# Side-chain requirements of a nanobody interface with a diamine N-acetyltransferase

The starting design is a nanobody that sits against a diamine N-acetyltransferase from the Terrabacteria group, touching it through its framework and its CDR2 and CDR3 loops. All structures and outcomes here express a computational model's reading of the interface, and none comes from an experiment. Residues are numbered sequentially along each chain, without an antibody numbering scheme.

Target sequence: MVRIEKLHEQNVKDCLHLKVTEDQDSFVSSFTESLAKAFIYYNQVTPFVIYNGTRVVGFILIRFNPDQNNYFIWQFLIDQHDQGKGYGEKALLQTIDWIRMDPRNQEIVTTYKIGNEKAVNLFNKFGFEQFEKIEDEVNVKLSL

Starting nanobody: EVQLVESGGGLVQAGGSLRLSCVASGITVRNSVIAWYRQPPGNERDWVATITKNGTAYADSVKGRFTVSRDNAKNTLYLQMNSLEPEDTATYYCWDIRKSIWGQGTLVTVSS

The two are predicted to dock like this:
């Protein structure tokens, strides 16, 4: 059963094993980098751990931007050995549900690099649509 | 009050076709982001297709066999299912992603 849970003292070590494939390293920040961002921006971000049963399989970092009333999905990774099993889809569903409960939110935004087909396929399932392309990155959004 | 009502399910032989409907009220399907999901007996819900104003995306397992369309005048979405297989047996739901509203589902049974 896939579920998301906020990052806390008792689950942070279980995330240290999370890695993406070599092809994905240029697209996706490490869990350690994401943790550093969460420390620096602690009052703007919500870090989620993704479980399948009792095992950690991934991580999501989201940020609320009060100037634009949107959430930004800043990091979203599934461990290389757990990809292709629908875990990202189920985690994104729960993340959107969590965001939906914030009445300030008007939209969810994320960015991925051109060529990241797994990201394209995932976000298309939820109706995210491109609104801007800057250099080698694509910005997509879902309005709520 | 937002409501989605699925219909058109039933028993069909393998190789056959069905057209499911999702009638919306309280929202306008023209601008909605709506997905079809299915729940096979004893399993979790699986994504089938998503339609937005700009296009449609399909699960690999149904590409070329299933088509989503909308009828804005009837405020209705359709799922046309062709070349049905026993593995397509499930309860089919439409889901408004923005409002998080699910229909109650319609059962499709595909016999061999």

In the nanobody's framework, Tyr37 hydrogen-bonds to the target's Glu89, Glu44 forms a salt bridge with its Lys90, and Trp47 lies against its Lys125. From CDR2, Thr50, Thr52 and Asn54 follow the target between Lys125 and Glu129. In CDR3, Trp95 and Ile97 share the target's Phe126, while Ile97, Arg98 and Ser100 all hydrogen-bond to the target's Arg100. Each step modifies the best design so far, called the baseline, and is judged against it.

## The CDR2 and CDR3 contacts

The first step puts methionine in place of the nanobody's Thr52, histidine in place of Ala57 and tryptophan in place of Arg98. The modelled interaction gets weaker, and no reliable binding arrangement emerges. In the baseline, Thr52 hydrogen-bonds to the target's Glu129, Arg98 bonds to its Arg100 and Ser143 backbone, and Ala57 has no steady partner. All three replacements are bulkier, but their effects cannot be separated.

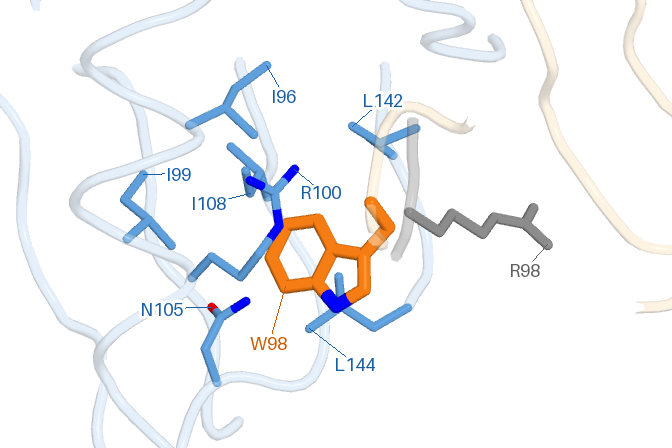
Tryptophan in place of Arg98 near the target's Arg100, Leu142 and Leu144, with the old side chain gray, the new one orange and target residues blue. Here and below, any dashes link polar atoms that lie close in one sampled model; the text counts only contacts that most of the models share.

With tyrosine alone in place of the nanobody's Thr50, the modelled interaction weakens and the pose becomes uncertain. Threonine rests against the target's Lys125 and hydrogen-bonds to its backbone. Tyrosine also has a hydroxyl, but carries it at the far end of a ring, probably too far out for such a close approach.

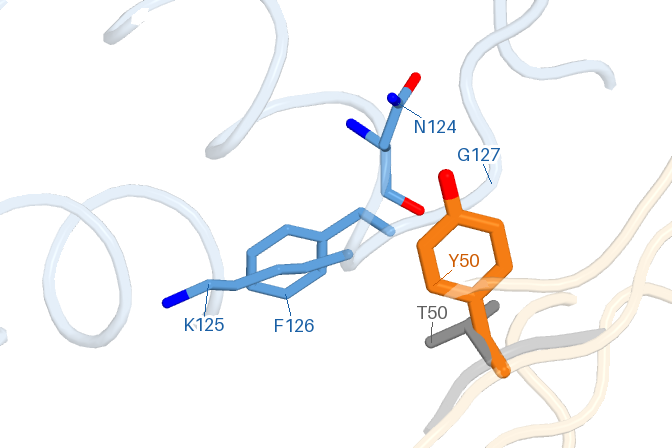
Tyrosine in place of Thr50, laid onto the baseline pose beside target residues Asn124 to Gly127.

Leucine in place of the nanobody's Ser100 gives a weaker modelled interaction, with no dependable placement on the target. Serine touches and hydrogen-bonds to the target's Arg100. Leucine's side chain cannot accept that bond, and its hydrocarbon seems a poor match for this charged spot.

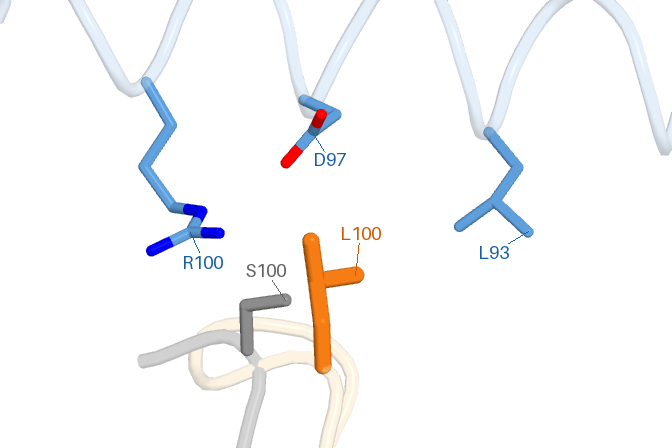
Leucine in place of Ser100, with the target's Leu93, Asp97 and Arg100.

The next step, tryptophan in place of the nanobody's Ile97, leaves the modelled interaction about level. Isoleucine contacts the target's Phe126 and bonds through its own backbone to Arg100. Tryptophan gives up that bond, spreads over the target's Leu93, Ile96, Phe126 and Leu142, and hydrogen-bonds to the Phe126 backbone. Elsewhere, the nanobody's Trp47 and Ala57 reach the target's Asn124, but Glu44 loses its salt bridge, Thr50 its packing against Lys125, and Trp95 its contact with Leu93. Gains and losses appear to cancel, and the baseline keeps isoleucine.

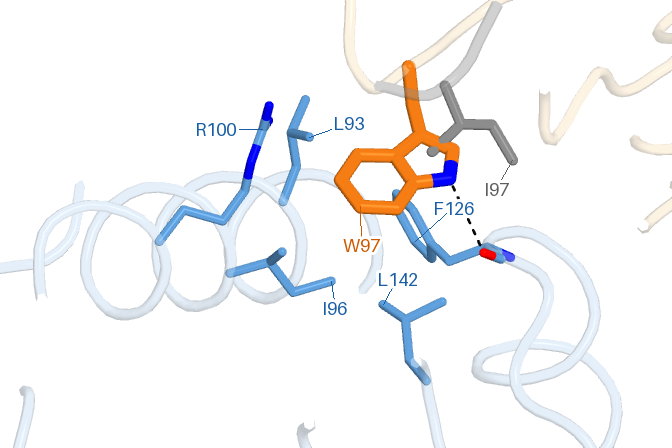
Tryptophan in place of Ile97, with the old nanobody laid onto the new pose, among the target's Leu93, Ile96, Arg100, Phe126 and Leu142.

Three CDR2 substitutions follow: leucine in place of Thr50, glycine in place of Thr52 and serine in place of Asn54. Together they weaken the modelled interaction and leave the complex poorly defined. The original residues hydrogen-bond to the target's Lys125 backbone and Glu129. Leucine and glycine lack hydroxyls and serine has less reach than asparagine, so the polar network plausibly suffers, though no one substitution can be blamed.

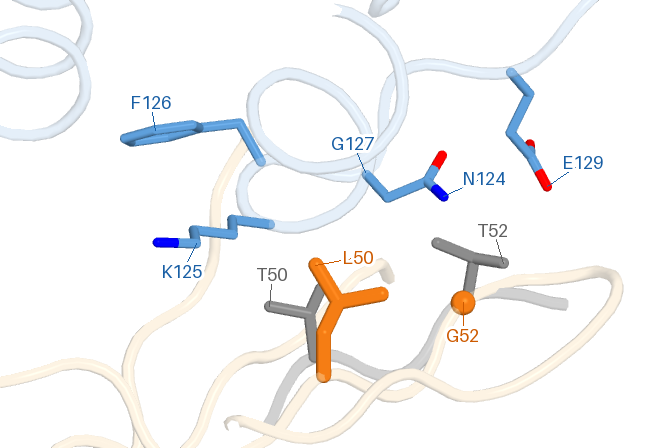
Leucine in place of Thr50 and glycine in place of Thr52, laid onto the baseline pose near the target's Lys125, Gly127 and Glu129.

When the nanobody takes aspartate in place of both Asn54 and Arg98, and proline in place of Ser100, the modelled interaction gets weaker. No trustworthy pose is found, so the explanation rests on the old contacts. Asp54 would face the like charge of the target's Glu129, Asp98 might not reach its Ser143, and proline removes the hydroxyl beside its Arg100 while constraining the loop. Any of these could contribute.

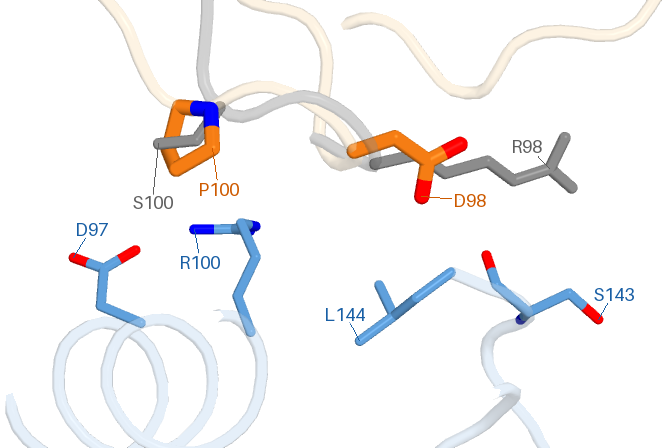
Aspartate in place of Arg98 and proline in place of Ser100, laid onto the baseline pose near the target's Asp97, Arg100, Ser143 and Leu144.

## Around the target's Arg100 and Glu129

Aspartate in place of the nanobody's Ser100 makes the modelled interaction stronger, and this design becomes the baseline. The new side chain stays against the target's Arg100, although serine's hydrogen bond is gone and the target's negatively charged Asp97 lies close by. The contacts alone do not explain the gain. A reasonable inference is that attraction to the arginine outweighs repulsion from the neighbouring acid.

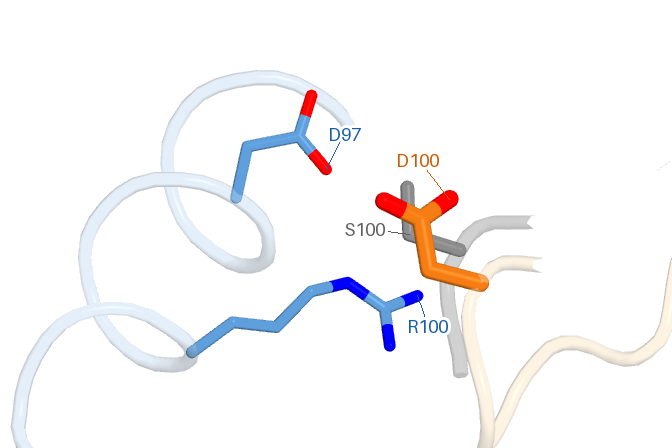
Aspartate in place of Ser100, with the target's Asp97 and Arg100.

With histidine in place of the nanobody's Arg98, the modelled interaction becomes much weaker and the nanobody has no clear position. Arginine lies along the target's Ser143 and bonds to its backbone, while its own backbone bonds to the target's Arg100. A rigid ring may fit this space less readily than a flexible chain, a reading compatible with the earlier tryptophan variant.

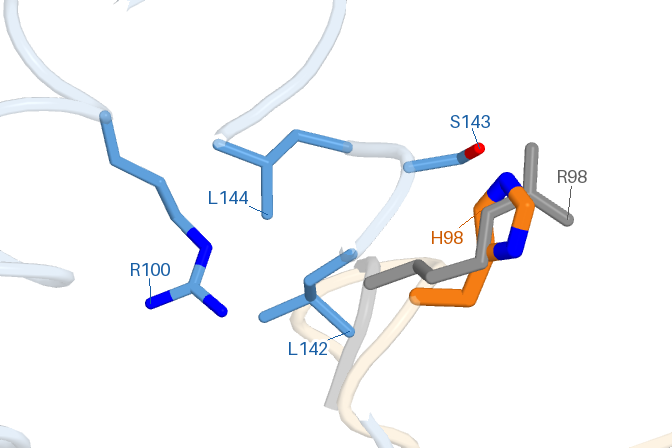
Histidine in place of Arg98, with the target's Arg100, Leu142, Ser143 and Leu144.

Histidine in place of the nanobody's Asn54 yields a weaker modelled interaction. The ring still touches the target's Glu129, but the hydrogen bond made by asparagine disappears. Proximity to this carboxylate is apparently worth less than a well-aimed donor.

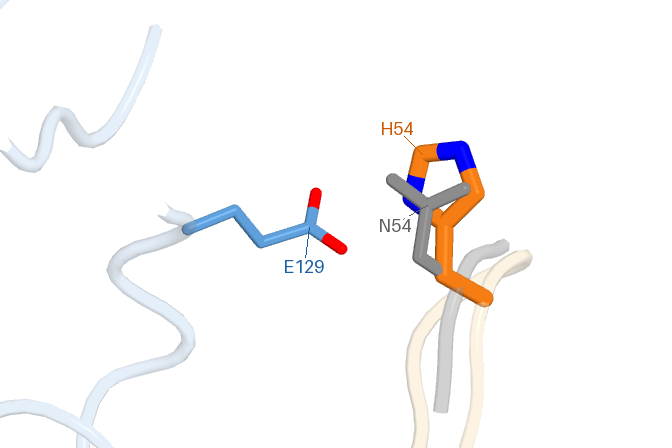
Histidine in place of Asn54, beside the target's Glu129.

The next step combines isoleucine in place of the nanobody's Asn54, glutamine in place of Ile97 and glycine in place of Asp100. The modelled interaction weakens sharply, and the pose cannot be trusted. The combination removes a donor to the target's Glu129, makes the partner of its Phe126 polar and takes away the charge beside its Arg100. Each is a plausible cost, of unknown share.

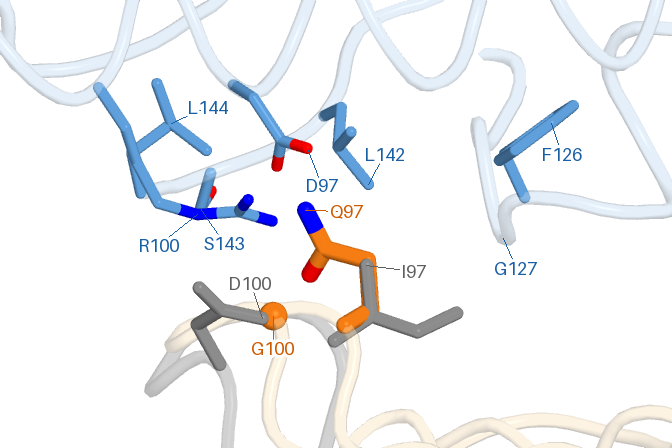
Glutamine in place of Ile97 and glycine in place of Asp100, near the target's Asp97, Arg100, Phe126 and Leu142.

Tyrosine in place of the nanobody's Asp100 leaves the modelled interaction far weaker, with no settled arrangement. A large neutral ring replaces the compact acid that lay against the target's Arg100. Taken with leucine, this suggests that the spot suits small polar side chains better than bulky, largely nonpolar ones.

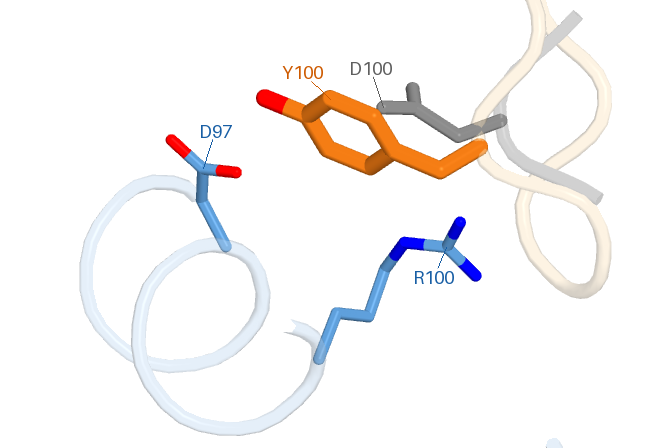
Tyrosine in place of Asp100, with the target's Asp97 and Arg100.

With isoleucine in place of the nanobody's Val33, valine in place of Ile97 and glutamine in place of Asp100, the modelled interaction gets weaker. Val33 sits against the target's Gly127, whereas isoleucine only grazes Phe126, Gly127 and Leu142. Val97 touches the target's Phe126 and Leu142 but lacks the backbone bond to Arg100. Gln100 contacts the target's Asp97 and Arg100, shedding the repulsion from one along with the charge attraction to the other. Since the substitutions arrive together, the cause remains open.

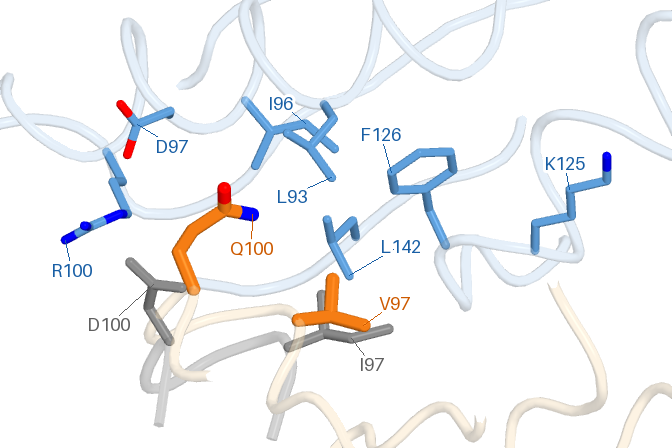
Valine in place of Ile97 and glutamine in place of Asp100, near the target's Asp97, Arg100, Phe126 and Leu142.

## CDR3 against Leu93, Phe126 and Leu144

Alanine in place of the nanobody's Ser32, isoleucine in place of Thr56 and valine in place of Arg98 together strengthen the modelled interaction, and all three enter the baseline. Positions 32 and 56 have no steady target contact before or after. Val98 trades arginine's bonds to the target's Arg100 and Ser143 for a hydrophobic contact with Leu144. That trade is the visible change, but indirect effects of the other two substitutions cannot be excluded.

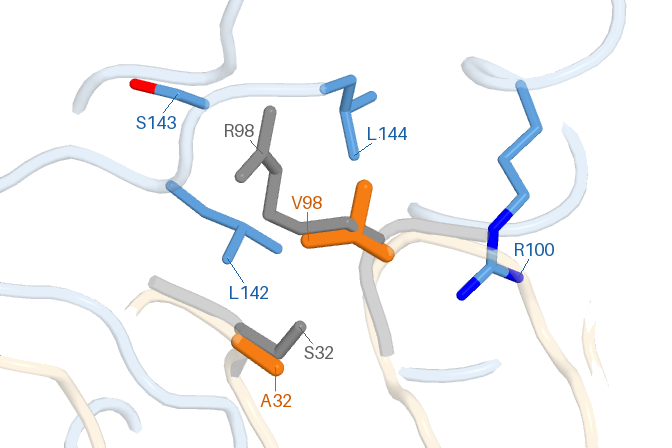
Valine in place of Arg98 and alanine in place of Ser32, with the target's Arg100, Leu142, Ser143 and Leu144.

Tyrosine in place of the nanobody's Trp95 weakens the modelled interaction. Tryptophan spans the target's Leu93 and Phe126, while tyrosine reaches only Leu93, and the framework's Tyr37 also loses its bond to the target's Glu89. The smaller ring seems unable to bridge both hydrophobic residues.

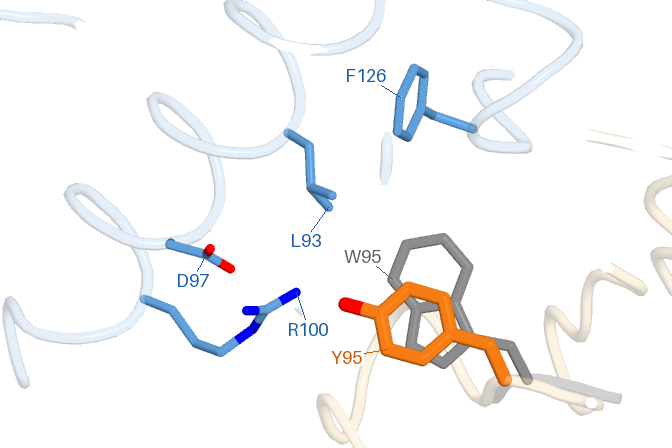
Tyrosine in place of Trp95, with the target's Leu93, Asp97, Arg100 and Phe126.

Asparagine in place of the same Trp95 makes the modelled interaction much weaker, and the pose is no longer reliable. A short polar amide offers little to the target's Leu93 and Phe126. The progression from tryptophan through tyrosine to asparagine implies that broad nonpolar surface matters here.

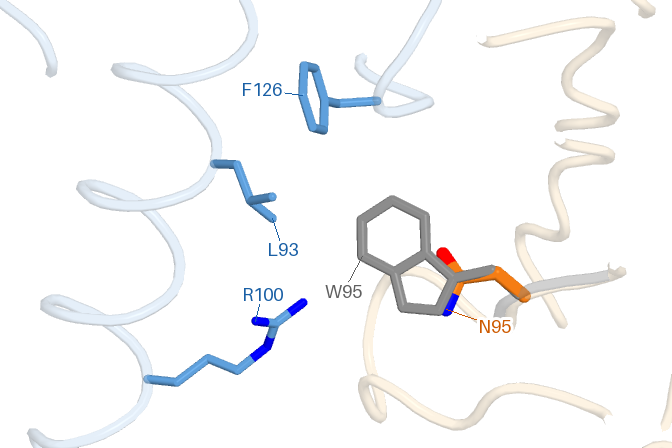
Asparagine in place of Trp95, laid onto the baseline pose near the target's Leu93, Arg100 and Phe126.

For asparagine in place of the nanobody's Val98, the result is a weaker modelled interaction. Asparagine restores the hydrogen bonds that arginine made to the target's Arg100 and Ser143 backbone, and the nanobody's Ile97 gains contact with the target's Leu142. The contact with Leu144 is lost, however. That hydrophobic contact may count for more than bonds that must compete with water.

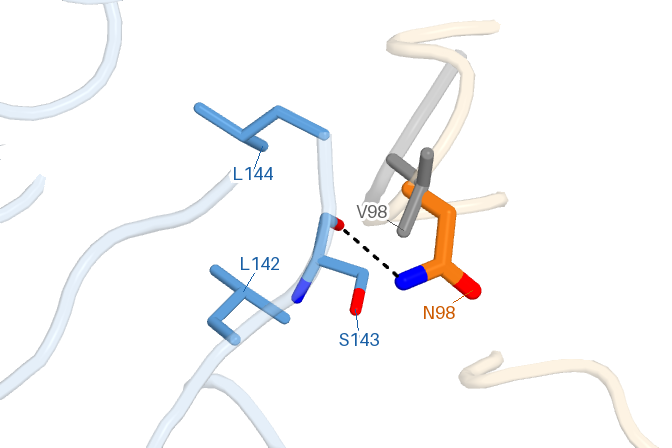
Asparagine in place of Val98, with the target's Leu142, Ser143 and Leu144.

## CDR2 along Asn124 to Glu129

Asparagine in place of the nanobody's Thr52 leaves the modelled interaction essentially unchanged. Threonine touches the target's Gly127 and hydrogen-bonds to Glu129. Asparagine still touches Glu129 but bonds instead to the backbone of Gly127 and Phe128, while the nanobody's Lys53 forms a salt bridge with Glu129. One polar arrangement seems to stand in for another, and threonine stays in the baseline.

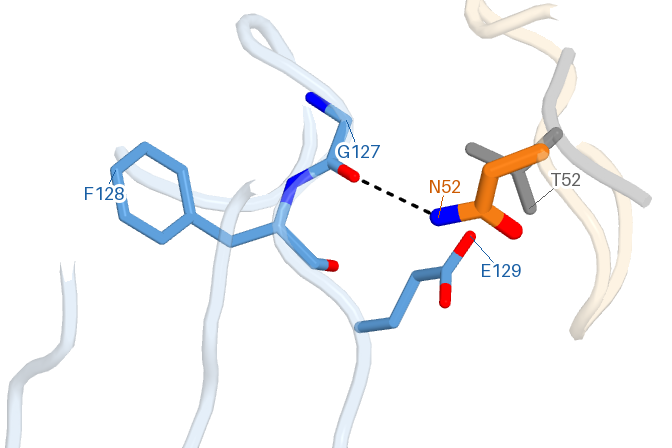
Asparagine in place of Thr52, with the target's Gly127, Phe128 and Glu129.

With tyrosine in place of the nanobody's Gly55, the modelled interaction gets stronger, and the substitution is kept. Glycine has no steady contact. Tyrosine lies against the target's Asn124, Gly127 and Glu129, and hydrogen-bonds to the Asn124 side chain and the backbone of Asn124 and Phe128. The nanobody's Val98 also gains a backbone bond to the target's Arg100. The ring and its hydroxyl probably succeed by occupying unused surface while leaving the neighbouring contacts intact.

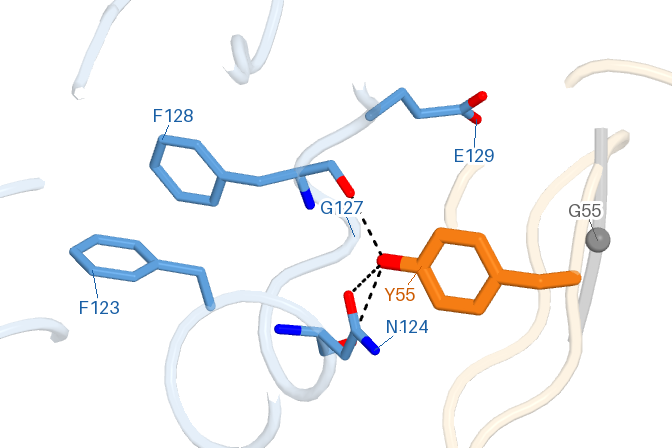
Tyrosine in place of Gly55, with the target's Phe123, Asn124, Gly127, Phe128 and Glu129.

## The interface as a whole

The best design differs from the start in carrying Ala32, Tyr55, Ile56, Val98 and Asp100. Its modelled interaction is far stronger than the starting one, and its interface is predicted with confidence. In this complex the nanobody's Asp100 forms a salt bridge with the target's Arg100, while remaining close to the target's Asp97.

Best design: EVQLVESGGGLVQAGGSLRLSCVASGITVRNAVIAWYRQPPGNERDWVATITKNYIAYADSVKGRFTVSRDNAKNTLYLQMNSLEPEDTATYYCWDIVKDIWGQGTLVTVSS

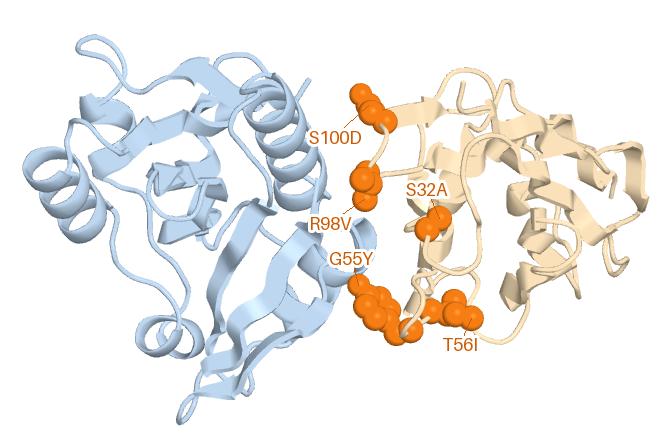
The whole final complex, with the target pale blue, the nanobody pale orange and the side chains that differ from the start as orange spheres.

The predictions favor a binder that covers a hydrophobic patch and matches the polar groups around it. In CDR3 they favor tryptophan at position 95 across the target's Leu93 and Phe126, a hydrophobic residue at 97, where isoleucine and tryptophan fare alike, and valine at 98 against the target's Leu144. Position 100 does best with a short acid facing the target's Arg100.

In CDR2 they favor threonine at 50 beside the target's Lys125, compact hydrogen-bonding residues at 52 and 54 near its Glu129, and tyrosine at 55 between its Asn124 and Glu129. The framework's Tyr37, Glu44 and Trp47 meet the target's Glu89, Lys90 and Lys125, though none is varied here.

The predictions disfavor a smaller side chain at the binder's position 95, tyrosine at 50, histidine at 54 or 98, and leucine or tyrosine at 100. They also caution against adding contacts at the expense of existing ones, since neither Trp97 nor Asn98 improves the modelled interaction that way.